# Shaping a minibinder for an Alistipes DUF6908 protein

The surface this binder covers on the DUF6908 domain-containing protein from Alistipes spans strands, loops and an adjoining helical face. It mixes hydrophobic side chains with acidic ones on the strands and loops and basic ones on the helical face.

Target sequence: MKSLDRRAAETLRALAAFRKTDIGCPDDPSLAVRFEIAGRTEGYTLLALTHFEPIDGRRLRAPEMHFAYVGRTGRFIPIHYRNDLLEIDSYSVIPATDSLRLRDAALQEVHLRHATRWLHRLGRHLSLLR

Starting binder, 94 residues: MDEDEEESEPLFEQRIDDLDDIFQFALRLYRLYKKVMKKKKSKSRDEKLDQLEKAWDIIKKFPKSIIGEPDVSEKEKRKYKKEFLKLMKMLDEE

All structures and binding outcomes here come from computed models of the complex, with nothing measured. Each step makes substitutions in the template, the best binder so far, and is compared with it.

## Step 1

Q: What do L19I, A26L and L27F do in helix 2?

A: They are predicted to weaken binding, and the template stays. In it, binder Leu19 meets target Tyr81 and Val110, Ala26 grazes target Leu85 and Leu86, and Leu27 meets target Glu53 and Leu85. The variant cannot be placed reliably, so crowding is only a guess.

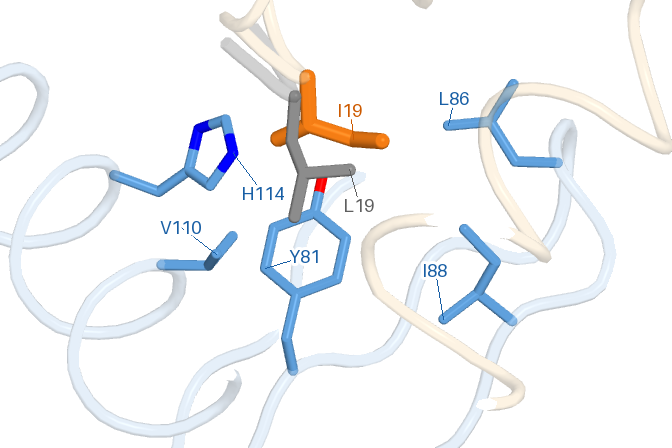
L19I near target Tyr81 and Val110, with the old side chain gray, the new orange and target residues blue. Each close-up shows one of several predicted models, with close polar atoms joined by dashes; only those that persist from model to model count as bonds in the text.

## Step 2

Q: How does L27F fare alongside K60E in helix 3?

A: Predicted affinity decreases, and both are dropped. Binder Lys60 forms a salt bridge with target Glu87, which a glutamate might repel. No dependable model of the complex emerges, and Phe27 could also contribute.

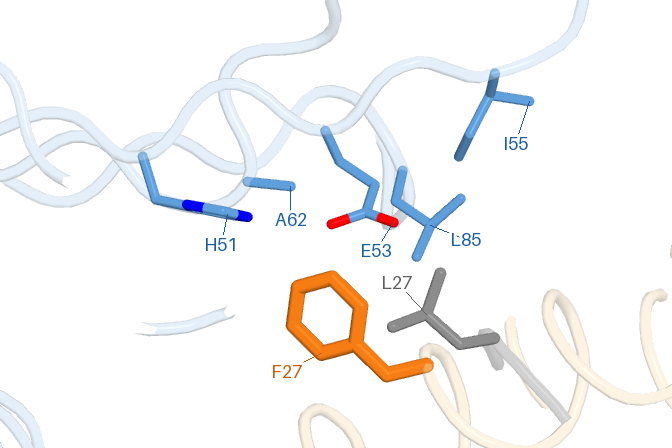
L27F near target Glu53, Ile55 and Leu85.

## Step 3

Q: What follows from D20Q and F23S in helix 2, with P70G in a loop?

A: This is a better predicted binder and becomes the template. Binder Phe23 lies against target Glu53, Ala62, Asn83 and Leu85, whereas Ser23 hydrogen-bonds to Asn83. Gln20 keeps the contact Asp20 makes with target His114, and position 70 stays unengaged. A small polar residue may suit position 23, though its effect is not isolated.

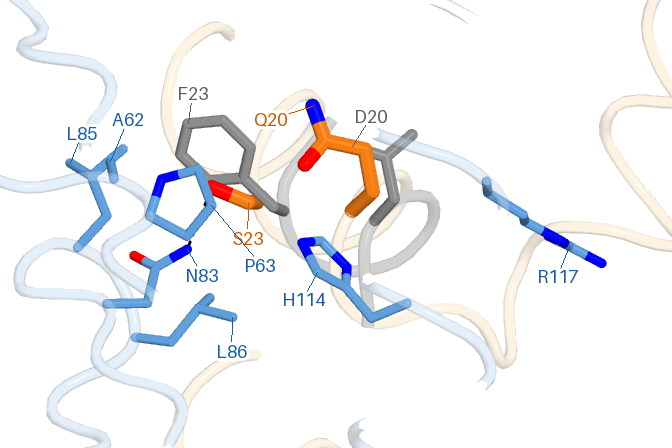
F23S and D20Q with target Asn83, Leu85 and His114.

## Step 4

Q: What about R15M, L27Y and I66V, one in each helix?

A: Predicted binding is far weaker, so the template stands. Binder Arg15 sits near the like-charged target Arg117, Leu27 meets target Glu53, Ile55 and Leu85, and Ile66 brushes target Val110. The variant's placement is too uncertain to explain the loss, though it again has a ring at 27.

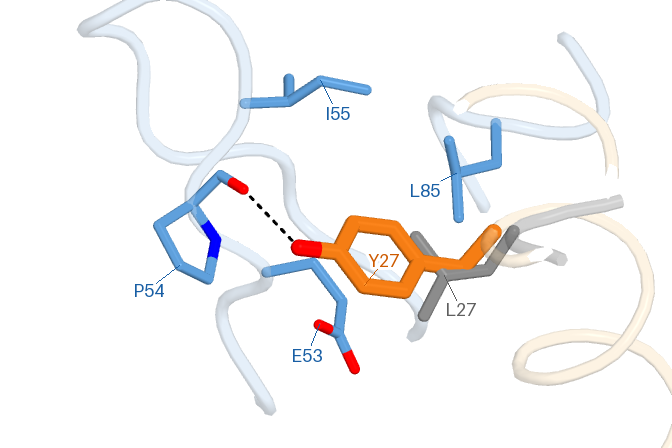
L27Y near target Glu53, Ile55 and Leu85.

## Step 5

Q: Does W56L in helix 3 make a difference?

A: Predicted affinity is about the same, and the template is kept. Binder Trp56 only skims target Leu85, and Leu56 has no lasting contact. Binder Tyr30 trades target Ile55 and Asp56 for Leu85. The tryptophan seems dispensable here.

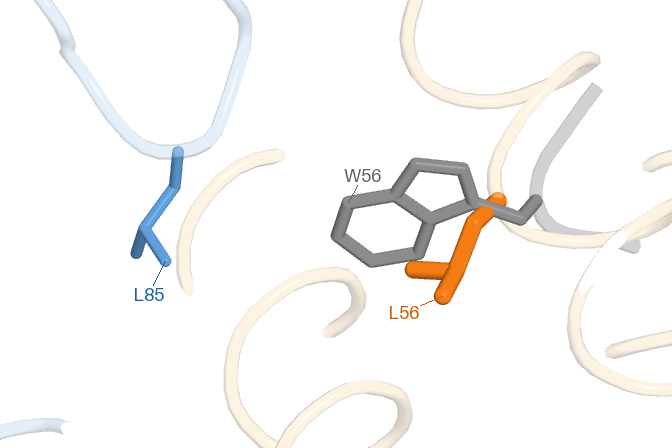
W56L beside target Leu85.

## Step 6

Q: What happens when L19M accompanies L27F?

A: The pair gives a poorer predicted binder and is discarded. Binder Met19 keeps target Tyr81 and adds Val110 and His114, while Phe27 adds target Ala62. However, binder Ile22 loses target Leu86. Larger side chains may gain contacts at the expense of a neighbor's fit.

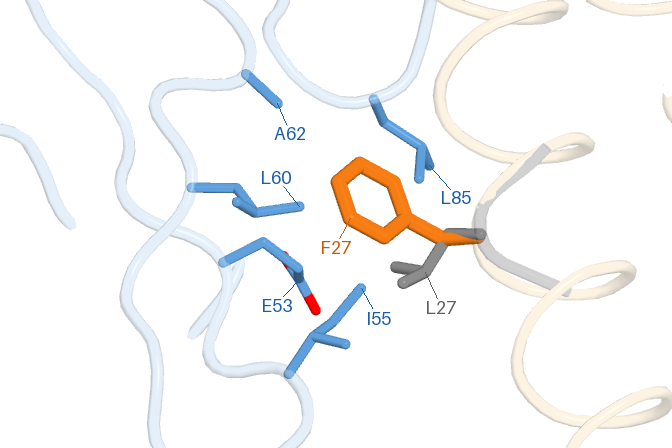
L27F among target Glu53, Ile55, Ala62 and Leu85.

## Step 7

Q: How do the loop substitutions E7Q and D18Y fare with S23F?

A: Predicted binding is weaker, and none is kept. Binder Tyr18 loses the salt bridge from Asp18 to target Arg117. Phe23 replaces the hydrogen bond to target Asn83 with contacts to Ala62 and Leu85, and Gln7 gives up a faint touch on target Arg124. Either lost polar interaction could be responsible.

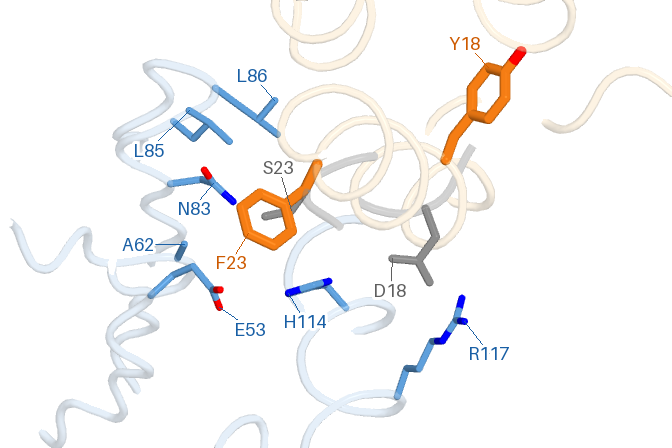
S23F and D18Y with target Asn83, Leu85 and Arg117.

## Step 8

Q: What does P63A do in helix 3?

A: Predicted affinity increases, and the variant becomes the template. Binder Ala63 rests against target Leu86 just as Pro63 does, so contacts do not explain the gain. Alanine may steady the helix by restoring the backbone hydrogen-bond donor that proline lacks.

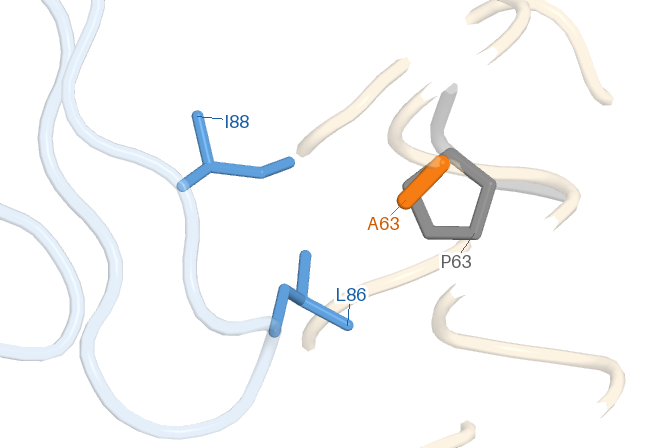
P63A near target Leu86 and Ile88.

## Step 9

Q: What comes of D17T in helix 1 and E69Q in a loop?

A: Predicted binding holds roughly level, leaving the template in place. Binder Thr17 gives up the salt bridge from Asp17 to target Arg113 and grazes His114. Position 69 shifts its light contact from target Ser90 to Asp104 and Leu107. That bridge appears nonessential.

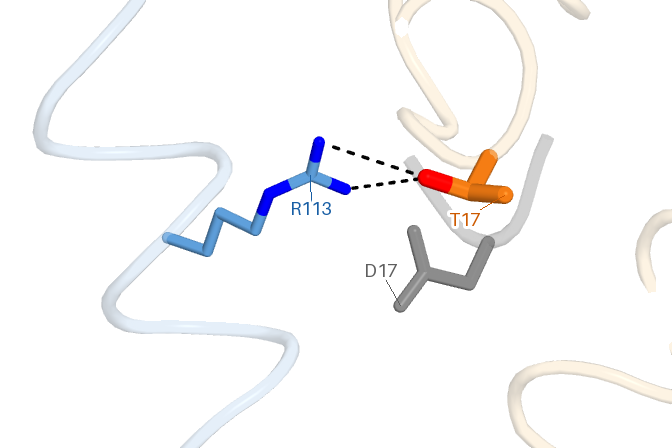
D17T beside target Arg113.

## Step 10

Q: Does G68K, in a loop, matter?

A: Predicted affinity hardly moves, and the substitution is not adopted. Binder Gly68 has no persistent partner and Lys68 merely brushes target Ala106, suggesting a peripheral position.

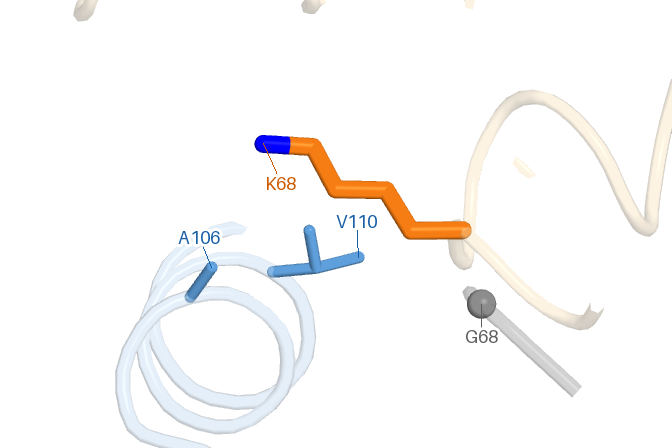
G68K near target Ala106 and Val110.

## Step 11

Q: What do I59L and I66A do in helix 3?

A: Predicted binding is essentially unchanged, as is the template. Binder Leu59 loses the slight contact Ile59 has with target Leu86, while Ala66, like Ile66, skims target Val110. Neither isoleucine seems to bear much load.

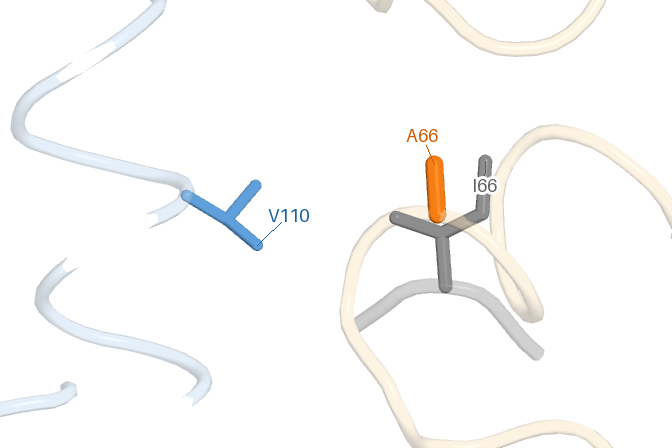
I66A beside target Val110.

## Step 12

Q: How do L27A, Y30K, I59V and K60R fare together?

A: They are predicted to strengthen binding, and all enter the template. Binder Ala27 still meets target Glu53, Lys30 keeps target Ile55 but loses the hydrogen bond from Tyr30 to Asp56, and Val59 still grazes target Leu86. Arg60 preserves the salt bridge to target Glu87.

Elsewhere, binder Gln24 gains a hydrogen bond to target Glu53, Arg31 reaches target Ile55, and Asp21 pairs with target Arg121. Less bulk may let helix 2 settle, but no single substitution can claim the gain.

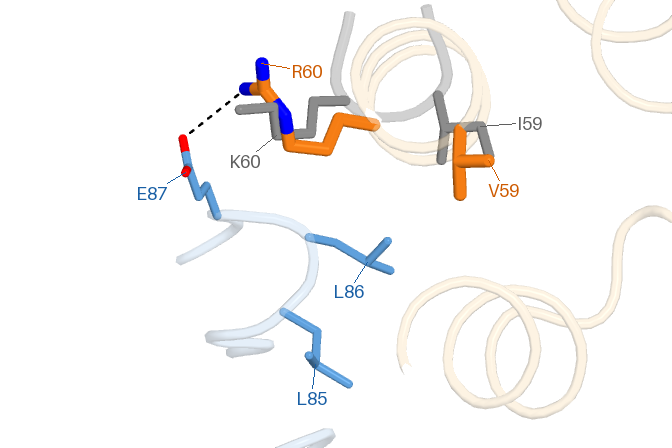
K60R and I59V with target Leu85, Leu86 and Glu87.

## Step 13

Q: What does I22L do in helix 2?

A: Predicted binding is stronger, giving a new template. Both side chains lie against target Leu86, but the binder shifts. Its Asp17 gains target His114 and Arg117, its Leu19 leaves His114, and its Asp18 and Asp21 lose salt bridges to target Arg121. Leucine, unbranched at its beta carbon, may fit this helical site better.

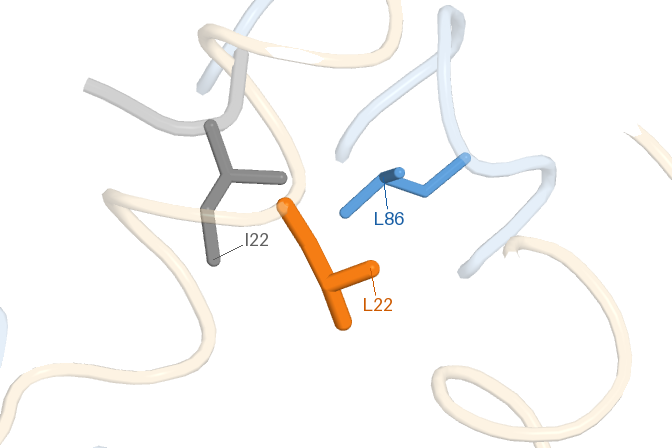
I22L beside target Leu86.

## Step 14

Q: What about the loop substitutions D71S and E94S?

A: The result is a better predicted binder, and both are carried forward. Neither position holds the target before or after. Binder Asp18 gains a salt bridge to target Arg117 and Ala63 gains contact with target Leu86, while Asp17 lets go of target His114 and Arg117. The benefit is presumably indirect, perhaps from reduced negative charge.

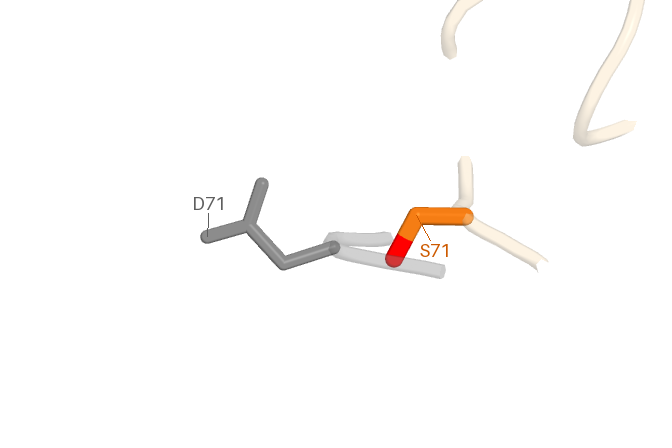
D71S, with the old binder overlaid on the new pose and no target residue close enough to draw.

## Step 15

Q: What follows from D4Q, E5Y, R31W and I67V?

A: Predicted affinity decreases, and the template stays. Binder Tyr5 loses the salt bridge from Glu5 to target Arg124. Trp31 loses the hold Arg31 has on target Glu53, Ile55 and the Pro54 backbone. Val67 keeps target Ile88 and Leu107, position 4 remains unengaged, and the binder shifts. The lost charge pairs are plausible causes.

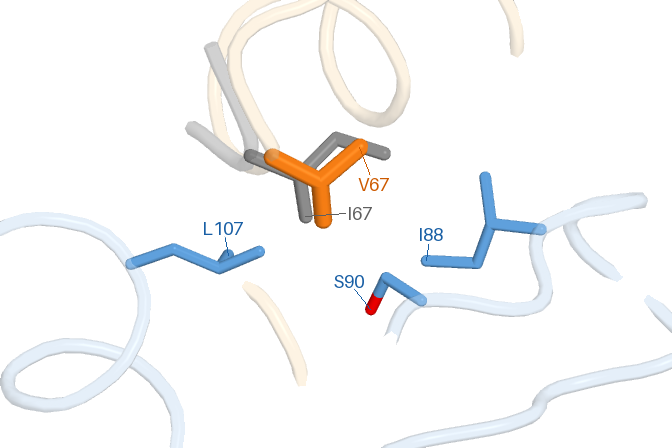
I67V near target Ile88 and Leu107.

## Step 16

Q: How do D17Q, Q24D and I67L, one in each helix, fare?

A: This is a much poorer predicted binder and is set aside. In the template, binder Asp17 and Gln24 have no stable partners, while Ile67 sits against target Ile88 and Leu107. The variant yields no trustworthy arrangement to inspect.

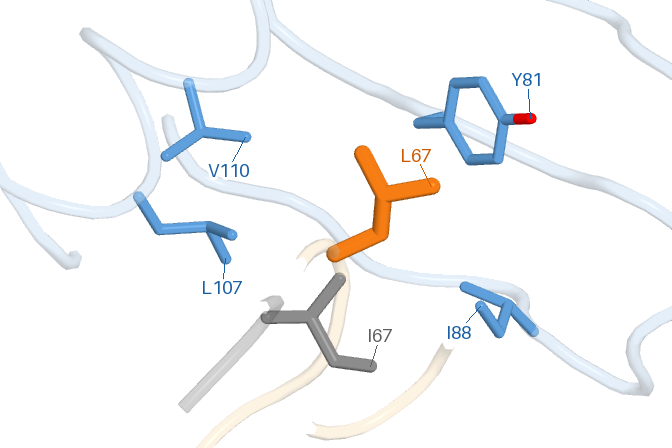
I67L near target Ile88, Leu107 and Val110.

## Step 17

Q: What does I67L do alone?

A: It is predicted to weaken binding greatly, and the template stands. Binder Leu67 still meets target Ile88 and Leu107, but Trp56 loses target Glu87 and Ile66 loses target Val110, while Ala27 gains target Glu53. Leucine's different branching may unseat helix 3, which could also account for step 16.

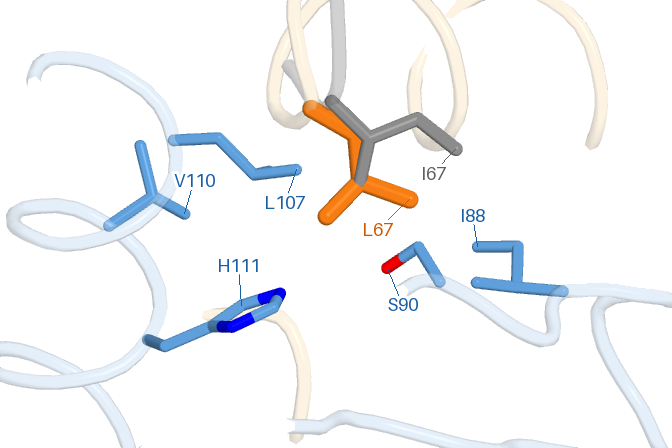
I67L among target Ile88, Leu107 and Val110.

## The overall best design

The template from step 14 is a far better predicted binder than the start, with a confidently modelled interface. It carries D20Q, I22L, F23S, L27A, Y30K, I59V, K60R, P63A, P70G, D71S and E94S.

Final sequence: MDEDEEESEPLFEQRIDDLQDLSQFAARLKRLYKKVMKKKKSKSRDEKLDQLEKAWDIVRKFAKSIIGEGSVSEKEKRKYKKEFLKLMKMLDES

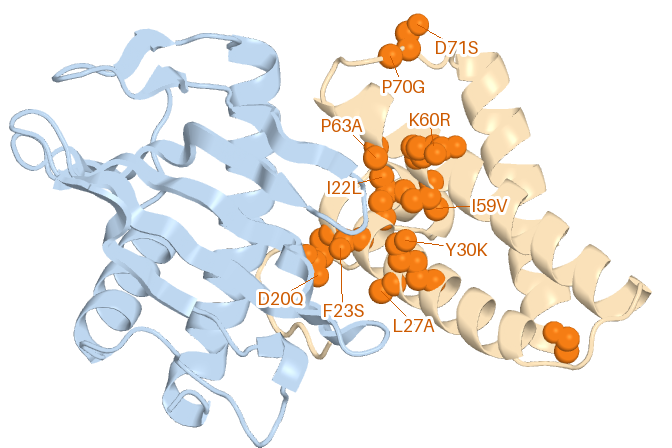
The final complex, with the target pale blue, the binder pale orange and side chains that differ from the start as orange spheres.

## What this target wants

The predictions favor precisely shaped hydrophobic side chains: binder Leu22 and Ala63 against target Leu86, and Ile67 against target Ile88 and Leu107. Single substitutions support each choice. Binder Leu19 also covers target Tyr81, and Ala26 covers target Leu85.

Less directly, they favor small residues at binder positions 23 and 27, with Ser23 hydrogen-bonding to target Asn83. They also favor complementary charges: binder Glu5 facing target Arg124, Asp18 and Asp21 facing target Arg117, and Arg31 and Lys34 facing target Glu53 and Asp56, respectively.

The clearest thing to avoid is leucine at binder position 67. Aromatic rings at 27, rings replacing the charges at 5, 18 or 31, and glutamate at 60 all accompany weaker predicted binding, though only in combination with other substitutions.